Biochemist: Which surface of the target does this binder cover? The target is an Rrf2 family transcriptional regulator from Chloroflexota, possibly just one domain of it, and the binder is a 64-residue minibinder.
Target: MHVPIKVDYAVRALVDISMNSPTGGFVRAADTAERTSIPKAYLAQVLHSLRKAGFVTSTRGPNGGHALALEASSIKLSQIMALLDTSDSLVQCLGDSQSCCQLPSCAQRYVWQNVEQAVYGVLDAVSIADLSRQTLSIRPDAAATYSARKVATG
Starting binder: SRPKRILLRAILRAGREVGESEREARRIYRKLRKRSESVIKMLIRYYRRVRAKSFFEFVRPLAQ

Here is the predicted structure of the unmutated complex.
């Protein structure tokens, strides 16, 4: 199992916006792209998908950019996965009942369904706010010196 | 319209499990059925994989 790159990038972008807009201000996409090492064009696609689904809001103008449209604690990894991993299930038969096996003879279907739900259960327990806090726990100076670290390592 | 029917059933079932009124669940559906097919399919994928409480907590603010 692997995390689709678009999901990885979306989570990076949401965490970046959360950490760099703590007072409800807007974060420029170019700044997010630079901090997260996401290709600028791909970040635009990601932000578009996130905006369309209601996870981010955007505004134009000199102070424009992107902000979270929901509380960071309310945005779960499971929701991002459901949005951006468009495969219908881990196995064909969970997504397309006509192609996999003869019901009710396919006992393995229930196993894969349970695995999928267990994975989503783990992801549903983790919010963007949790990841932002974990970033600060691993790197306690990240929030205080985020801009200063970028300048210092230039 | 099959994805929309599935979404309606999902919202009604999740609402019943969390004690939400049918009227409020239908109001939420009326807002969400206007979203793109990709968003509707995302909501269905989420419903099938998480607990009813988690699903309803997500759809309620999304319908504001």
């Amino acid at each position: 199992m692997h995390v689709p790159i678009k999901v990885d990038y979306a989570v990076r972008a949401l965490v970046d916006i959360s950490m760099n807009s703590p007072t409800g201000g807007f974060v420029r996409a170019a700044d997010t792209a630079e901090r997260t090492s996401i290709p600028k064009a791909y970040l635009a696609q990601v932000l578009h998908s996130l905006r369309k689904a209601g996870f981010v809001t955007s505004t134009r103008g000199p102070n424009g950019g992107h902000a979270l449209a929901l509380e960071a604690s309310s945005i779960k990894l499971s929701q991002i996965m459901a949005l951006l991993d468009t495969s219908d299930s881990l196995v064909q038969c969970l997504g397309d009942s006509q192609s996999c096996c003869q019901l009710p003879s396919c006992a393995q279907r229930y196993v894969w369904q349970n695995v999928e739900q267990a994975v989503y259960g783990v992801l549903d327990a983790v919010s963007i706010a949790d990841l932002s806090r974990q970033t600060l726990s691993i790197r306690p100076d990240a929030a205080a010196t985020y801009s200063a670290r970028k300048v210092a390592t230039g | 319209s099959r994805p929309k029917r599935i979404l309606l059933r999902a919202i009604l079932r999740a609402g019943r499990e969390v004690g939400e009124s049918e009227r409020e669940a239908r109001r939420i559906y009326r807002k969400l059925r206007k979203r793109s097919e990709s968003v509707i399919k995302m909501l269905i994928r989420y419903y099938r994989r998480v607990r009813a409480k988690s699903f309803f907590e997500f759809v309620r603010p999304l319908a504001q």

Structural biologist: It covers a greasy patch with a polar, acidic rim. On the target, Ala53, Phe55, Ala82 and Leu83 form the greasy part, while Gln79, Glu116, Tyr120 and Asp124 offer polar or charged partners. The binder's third helix supplies Val39, Met42, Arg45, Tyr46 and Arg49; Val50 follows in a loop, and Ser54 and Phe58 come from the fourth helix. Everything here is computed, not measured: a structure prediction model's interface score, not a laboratory assay, decides how each mutant ranks.

Biochemist: Start with p.Arg51Ser, in the loop after the third helix. How does it fare?

Structural biologist: Predicted binding is improved, so this mutant becomes the baseline. Neither the old arginine nor the new serine holds a steady contact with the target. The neighbouring Arg49 even loses its hydrogen bond to the backbone of target Asp88, so the contacts don't explain the gain.

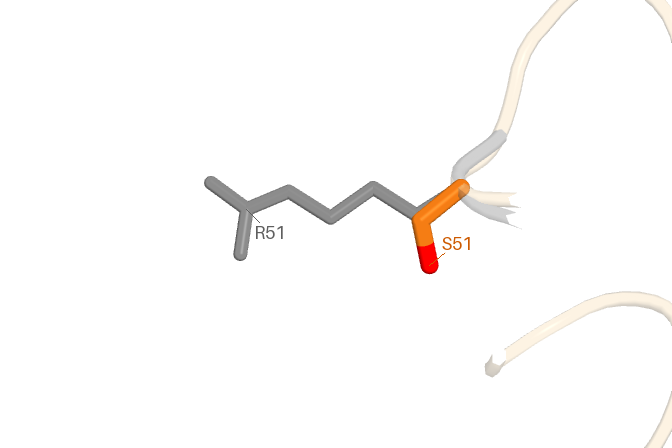
Close-up of p.Arg51Ser, with the old side chain in gray and the new one in orange; no target residue is close enough to be drawn. Here and below, any dashes link polar atoms that lie close in one sampled model; only those that persist from model to model count as bonds in the text.

Biochemist: Next is p.Tyr46Phe, in the middle of the third helix. What does removing one hydroxyl do?

Structural biologist: It ranks far worse, and the baseline stays. Tyr46 lies against target Ser78, Gln79 and Ala82 and hydrogen-bonds to Gln79 and Asp124. Phenylalanine keeps the ring but can't make those bonds, which probably matters here. The model no longer places the binder with confidence.

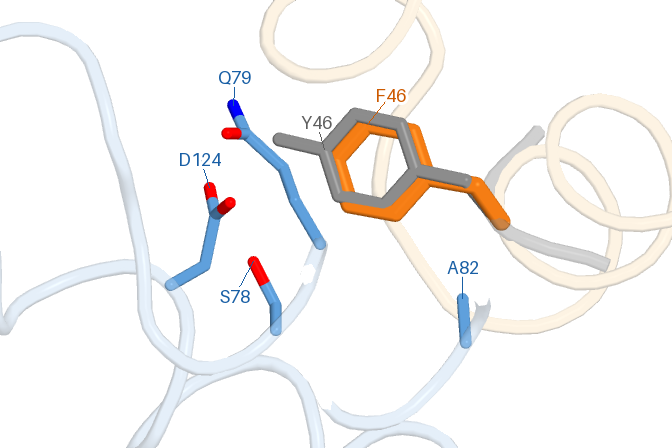
Close-up of p.Tyr46Phe beside target Ser78, Gln79, Ala82 and Asp124.

Biochemist: And p.Phe58Ile, on the fourth helix?

Structural biologist: Predicted binding is essentially unchanged, so the mutation isn't carried forward. Phe58 rests on target Phe55 and Gln79; isoleucine keeps only Gln79, while the binder's Met42 picks up Phe55. One greasy side chain replaces another, which may be why little is lost.

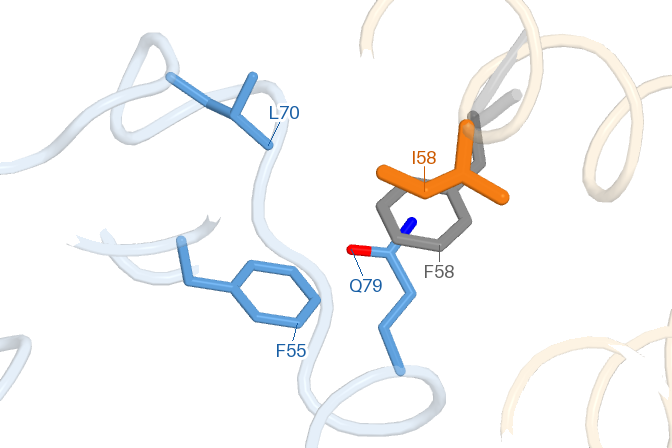
Close-up of p.Phe58Ile beside target Phe55, Leu70 and Gln79.

Biochemist: What about a larger side chain in the loop, p.Val50Tyr?

Structural biologist: This mutant ranks worse, and the baseline holds. Val50 touches only target Tyr120, whereas the new tyrosine reaches Ser78, Tyr120 and Asp124. Yet Tyr46 loses its hydrogen bond to Gln79, and Arg49 its salt bridge with Glu116. The bulkier ring may disturb those neighbours, costing more than it brings.

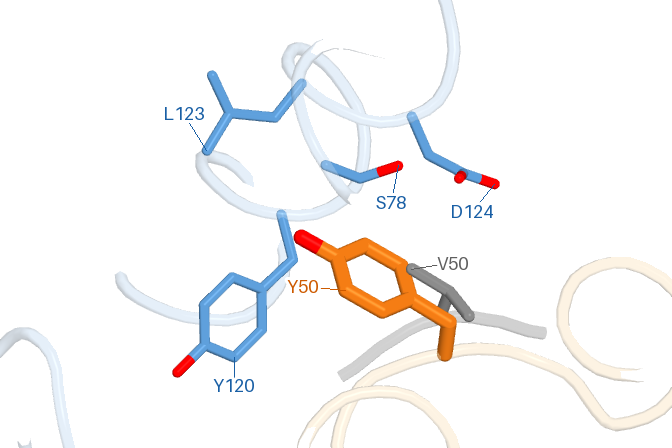
Close-up of p.Val50Tyr beside target Ser78, Tyr120, Leu123 and Asp124.

Biochemist: Now p.Met42Ile, on the third helix.

Structural biologist: Predicted binding is greatly reduced, so we keep the baseline. Met42 sits against target Ala82 and Leu83. Isoleucine is just as greasy but shorter, and perhaps fills this spot less well. No trustworthy placement of the mutant emerges.

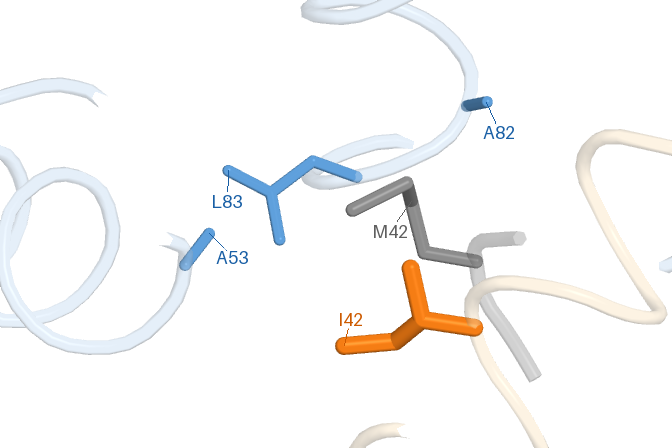
Close-up of p.Met42Ile beside target Ala53, Ala82 and Leu83.

Biochemist: Back to position 46 with p.Tyr46Met. Can a flexible, greasy side chain stand in for tyrosine?

Structural biologist: Not fully: the mutant ranks worse and is set aside. Methionine still covers target Gln79 and Ala82, but contact with Ser78 and both hydrogen bonds disappear. Arg45 and Arg49 gain hydrogen bonds to the backbone of Leu83 and Ser87, while Val39 leaves Ala53 and Met42 leaves Ala82. Losing the polar hydroxyl is a likely part of the cost.

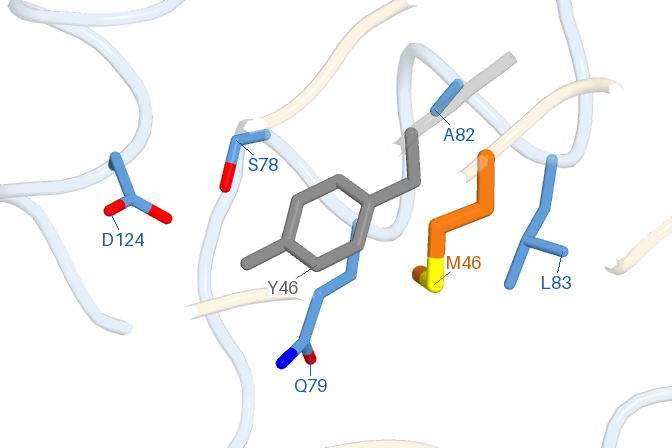
Close-up of p.Tyr46Met beside target Ser78, Gln79, Ala82, Leu83 and Asp124.

Biochemist: Then p.Val39Tyr, near the start of the third helix?

Structural biologist: It ranks far worse, leaving the baseline in place. Val39 is a small side chain resting on target Ala53. Tyrosine is much larger and probably doesn't fit in the same space. The prediction gives no reliable arrangement from which to read new contacts.

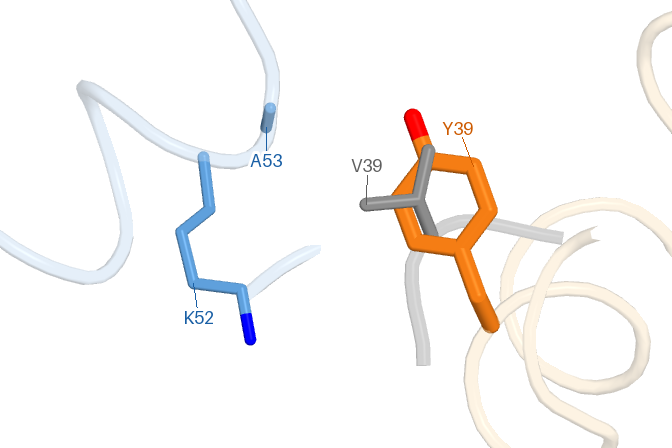
Close-up of p.Val39Tyr beside target Lys52 and Ala53.

Biochemist: One more at position 46: p.Tyr46Val.

Structural biologist: Predicted binding falls steeply, and the baseline is retained. Valine has neither the hydroxyl that bonds to target Gln79 and Asp124 nor the size to cover Ser78, Gln79 and Ala82 as tyrosine does. Both shortfalls could contribute, and the model can't settle on a convincing interface.

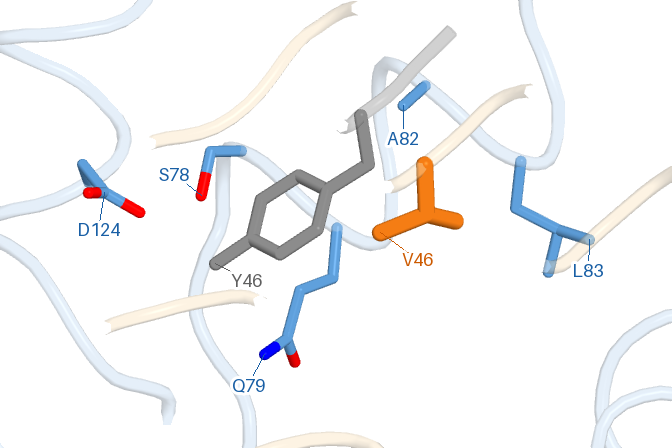
Close-up of p.Tyr46Val beside target Ser78, Gln79, Ala82, Leu83 and Asp124.

Biochemist: How about reversing a charge with p.Arg49Glu, at the end of the third helix?

Structural biologist: Predicted binding is about the same, and the baseline doesn't change. In the baseline, Arg49 forms a salt bridge with target Glu116 and lies on Tyr120. The mutant is placed differently on the target, with Glu49 only grazing Lys76. Acid facing acid would be expected to repel at the original site, but this result can't test that, because the binder has moved.

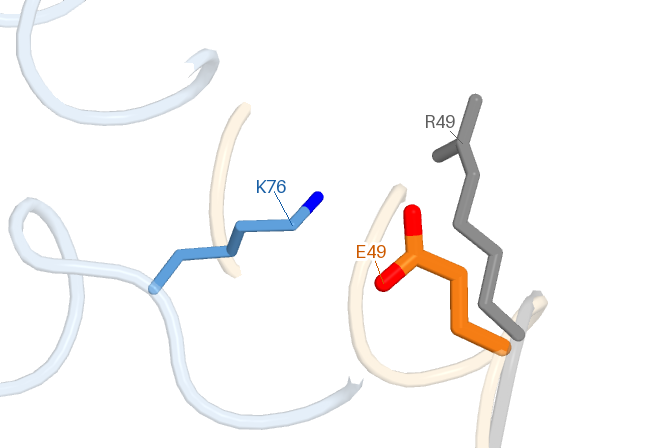
Close-up of p.Arg49Glu near target Lys76, with the old binder laid onto the new pose.

Biochemist: And p.Phe58Lys, where isoleucine was tried earlier?

Structural biologist: This one ranks far worse and is dropped. Phe58 lies on target Phe55 and Gln79. Lysine brings a positive charge to a place where a greasy side chain sits, probably a poor exchange. The model loses its confident view of the complex.

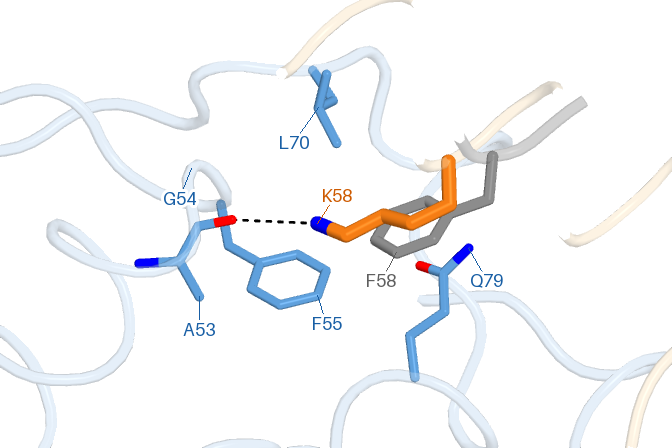
Close-up of p.Phe58Lys beside target Ala53, Gly54, Phe55, Leu70 and Gln79.

Biochemist: Does p.Met42Leu do any better than isoleucine did?

Structural biologist: No, predicted binding is again strongly reduced, and the baseline remains. Leucine is greasy too, so greasiness alone doesn't seem to satisfy the site by target Ala82 and Leu83. Like isoleucine, it is shorter than methionine, which may be the problem. Once more, no dependable pose is available.

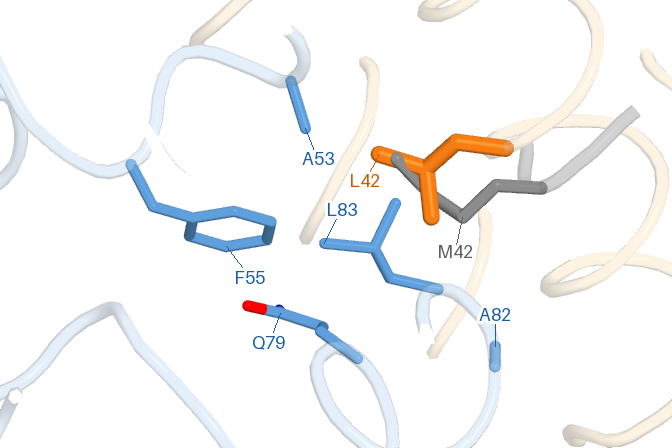
Close-up of p.Met42Leu beside target Ala53, Phe55, Gln79, Ala82 and Leu83.

Biochemist: Then try an aromatic ring there, p.Met42Phe.

Structural biologist: Predicted binding is improved, and this mutant becomes the new baseline. Phe42 keeps target Ala82 and Leu83 and adds Ala53, Phe55 and Gln79. Its broad, greasy ring probably suits this patch. Ser38 also gains a hydrogen bond to Lys52, and Arg45 one to the backbone of Leu83, although Val39 lets go of Ala53.

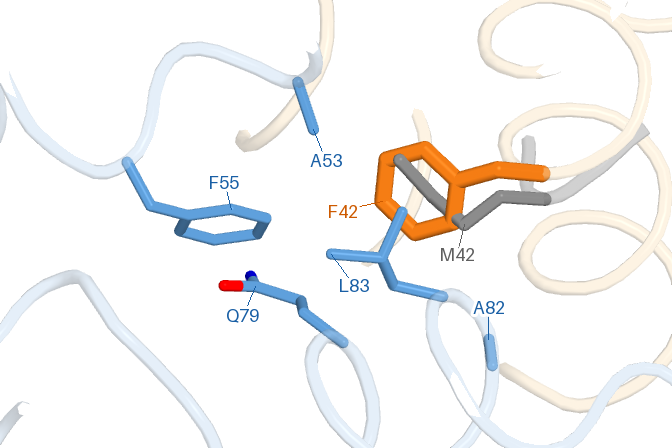
Close-up of p.Met42Phe beside target Ala53, Phe55, Gln79, Ala82 and Leu83.

Biochemist: With Phe42 in place, what does p.Leu62His do, towards the end of the fourth helix?

Structural biologist: It ranks about level with the baseline, so it isn't adopted. Leu62 only brushes target Ala53 and Gly54. Histidine gains a hydrogen bond to the backbone of Ala53 and rests on Leu70, but Val50 loses its contact with Asp124. The gains and the loss may roughly cancel.

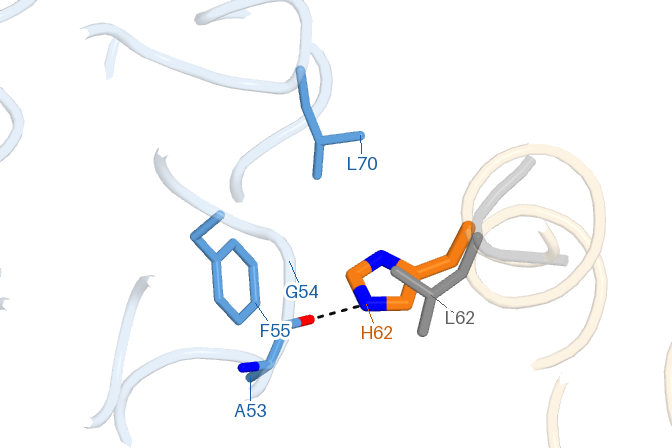
Close-up of p.Leu62His beside target Ala53, Gly54, Phe55 and Leu70.

Biochemist: And p.Glu37Pro, early in the third helix?

Structural biologist: Predicted binding is practically unchanged, and the baseline stands. Neither glutamate nor proline steadily touches the target. Val50 loses its contact with target Tyr120, but the contacts give no clear account of how position 37 matters.

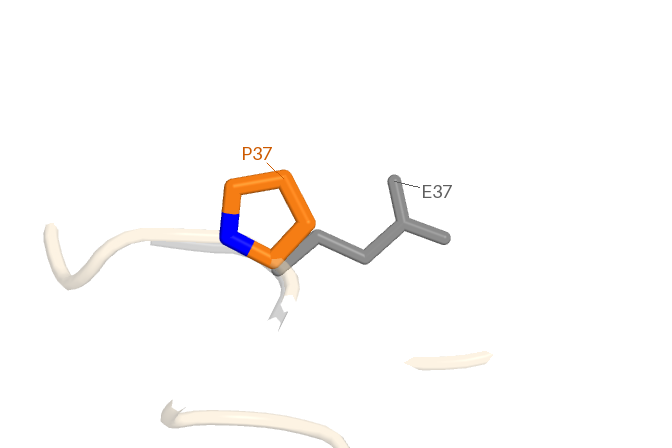
Close-up of p.Glu37Pro, where no target residue is close enough to be drawn.

Biochemist: Target Asp124 is acidic. Does p.Ser54Arg, on the fourth helix, exploit that?

Structural biologist: It ranks far worse despite forming the salt bridge you have in mind, so the baseline is kept. Ser54 makes a hydrogen bond to Asp124; Arg54 pairs with that same residue but also comes near the positively charged Lys76. Val50 loses both Tyr120 and Asp124. Bulk and like-charge repulsion may outweigh the new attraction.

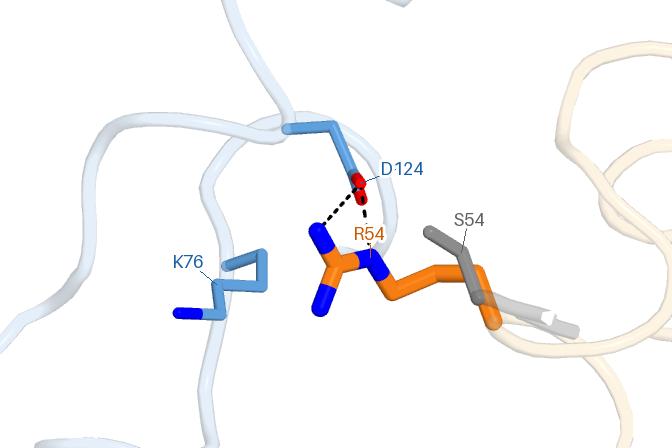
Close-up of p.Ser54Arg beside target Lys76 and Asp124.

Biochemist: Next, p.Pro61Ala, in the fourth helix.

Structural biologist: Predicted binding is greatly improved, and this mutant is the baseline from here. Pro61 has no steady target contact, and Ala61 merely grazes Leu70. Val39 regains Ala53. Those changes look too small to explain so large a gain; alanine generally suits a helix better than proline, which might contribute.

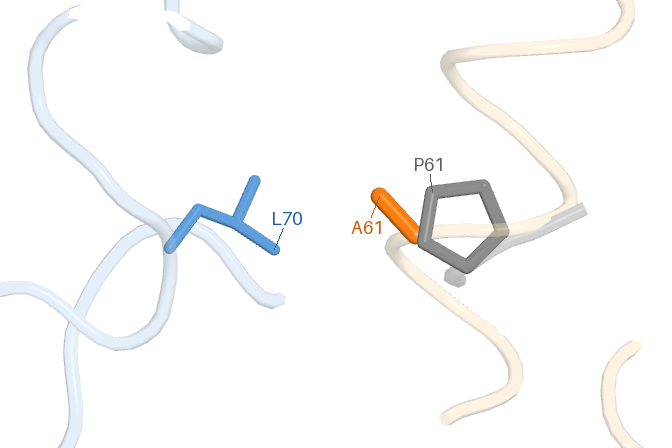
Close-up of p.Pro61Ala beside target Leu70.

Biochemist: What about p.Arg35Ile, in the loop before the third helix?

Structural biologist: The mutant ranks worse and goes no further. Arg35 lightly touches target Lys52, Ala53 and Gly54, and isoleucine holds no steady contact at all. Losing a charged, polar side chain at this edge may hurt, but such faint contacts are thin evidence.

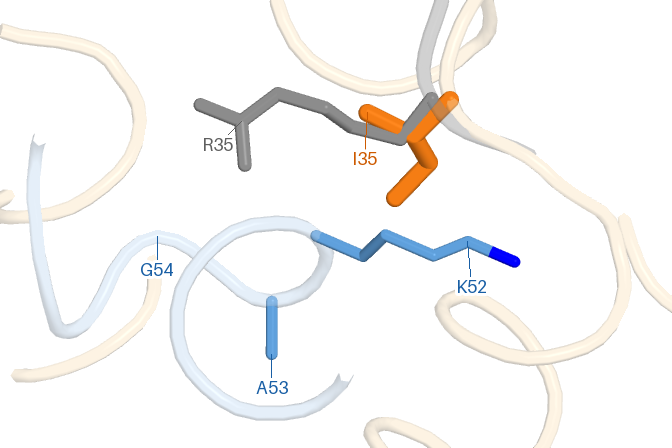
Close-up of p.Arg35Ile beside target Lys52, Ala53 and Gly54.

Biochemist: Now p.Leu62Met, at the position where histidine was tried.

Structural biologist: Predicted binding is reduced, so the baseline is unchanged. In this baseline Leu62 sits firmly on target Gly54 and Leu70. Methionine only skims Ala53, and Val39 loses Ala53 as well. The swap keeps the greasy character but not the packing, which probably accounts for some of the drop.

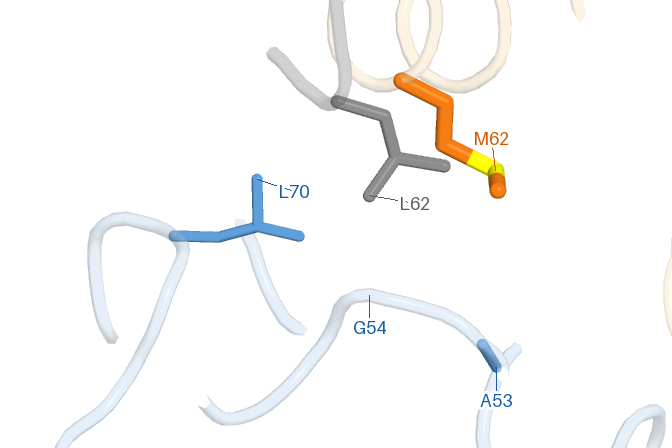
Close-up of p.Leu62Met beside target Ala53, Gly54 and Leu70.

Biochemist: And p.Arg35Lys, which keeps the positive charge?

Structural biologist: It ranks about the same, and the baseline stays as it is. Lysine, like isoleucine, lacks a steady target contact, so the lost touches to Lys52, Ala53 and Gly54 can't be what separates the two. Retaining the charge may be what helps.

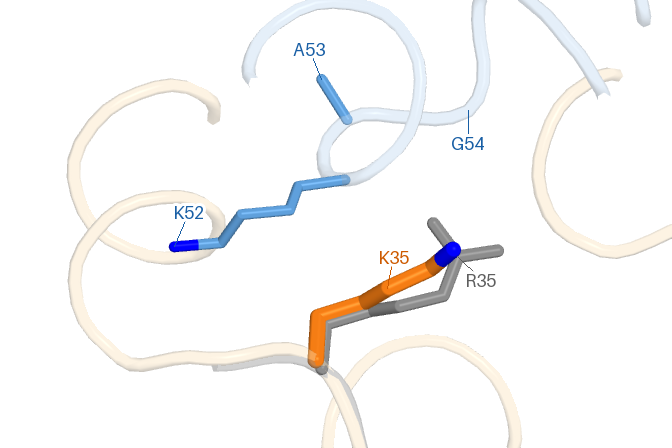
Close-up of p.Arg35Lys beside target Lys52, Ala53 and Gly54.

Biochemist: So which design ends up best overall?

Structural biologist: The one carrying p.Arg51Ser + p.Met42Phe + p.Pro61Ala. It ranks far better than the starting design, and its interface is predicted with confidence.
Final binder: SRPKRILLRAILRAGREVGESEREARRIYRKLRKRSESVIKFLIRYYRRVSAKSFFEFVRALAQ

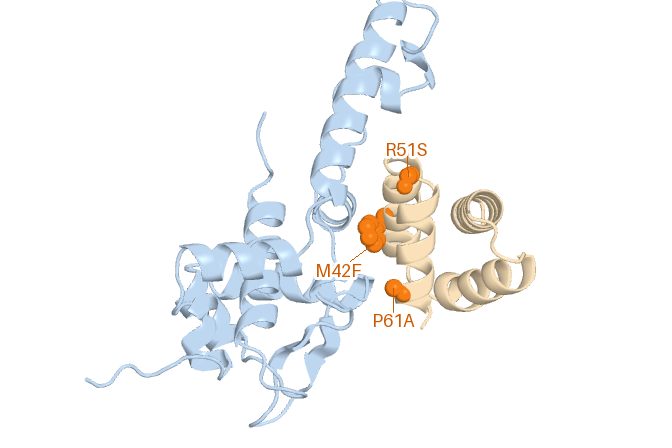
The whole final complex, with the target in pale blue, the binder in pale orange, and the side chains that differ from the start as orange spheres.

Biochemist: What, then, does this target want from a binder?

Structural biologist: The predictions favor a broad aromatic side chain at position 42, over target Ala53, Phe55, Gln79, Ala82 and Leu83; methionine is second best, and leucine and isoleucine fare badly. They favor tyrosine at 46, where ring and hydroxyl together serve Ser78, Gln79, Ala82 and Asp124: phenylalanine, methionine and valine all rank lower.

Around that core, size and charge matter. Small, greasy valine is preferred to tyrosine at 39, by Ala53, and at 50, by Tyr120 and Asp124. Position 58 accepts phenylalanine or isoleucine against the greasy patch, but not lysine. At 54, small, polar serine beats arginine, even though arginine pairs with Asp124. Leucine at 62 suits Gly54 and Leu70 better than methionine; histidine held level there, but only before p.Pro61Ala.

Arg45 and Arg49 reach the backbone of the target's Ala82, Leu83 and Asp88, and Arg49 also pairs with Glu116. That makes them sensible to keep, though Arg45 was never varied and the one change at Arg49 shifted the whole pose. Position 35 seems to prefer a positive charge. Finally, residues 51 and 61 show that positions with little or no target contact can still move the prediction, for reasons the contacts don't reveal.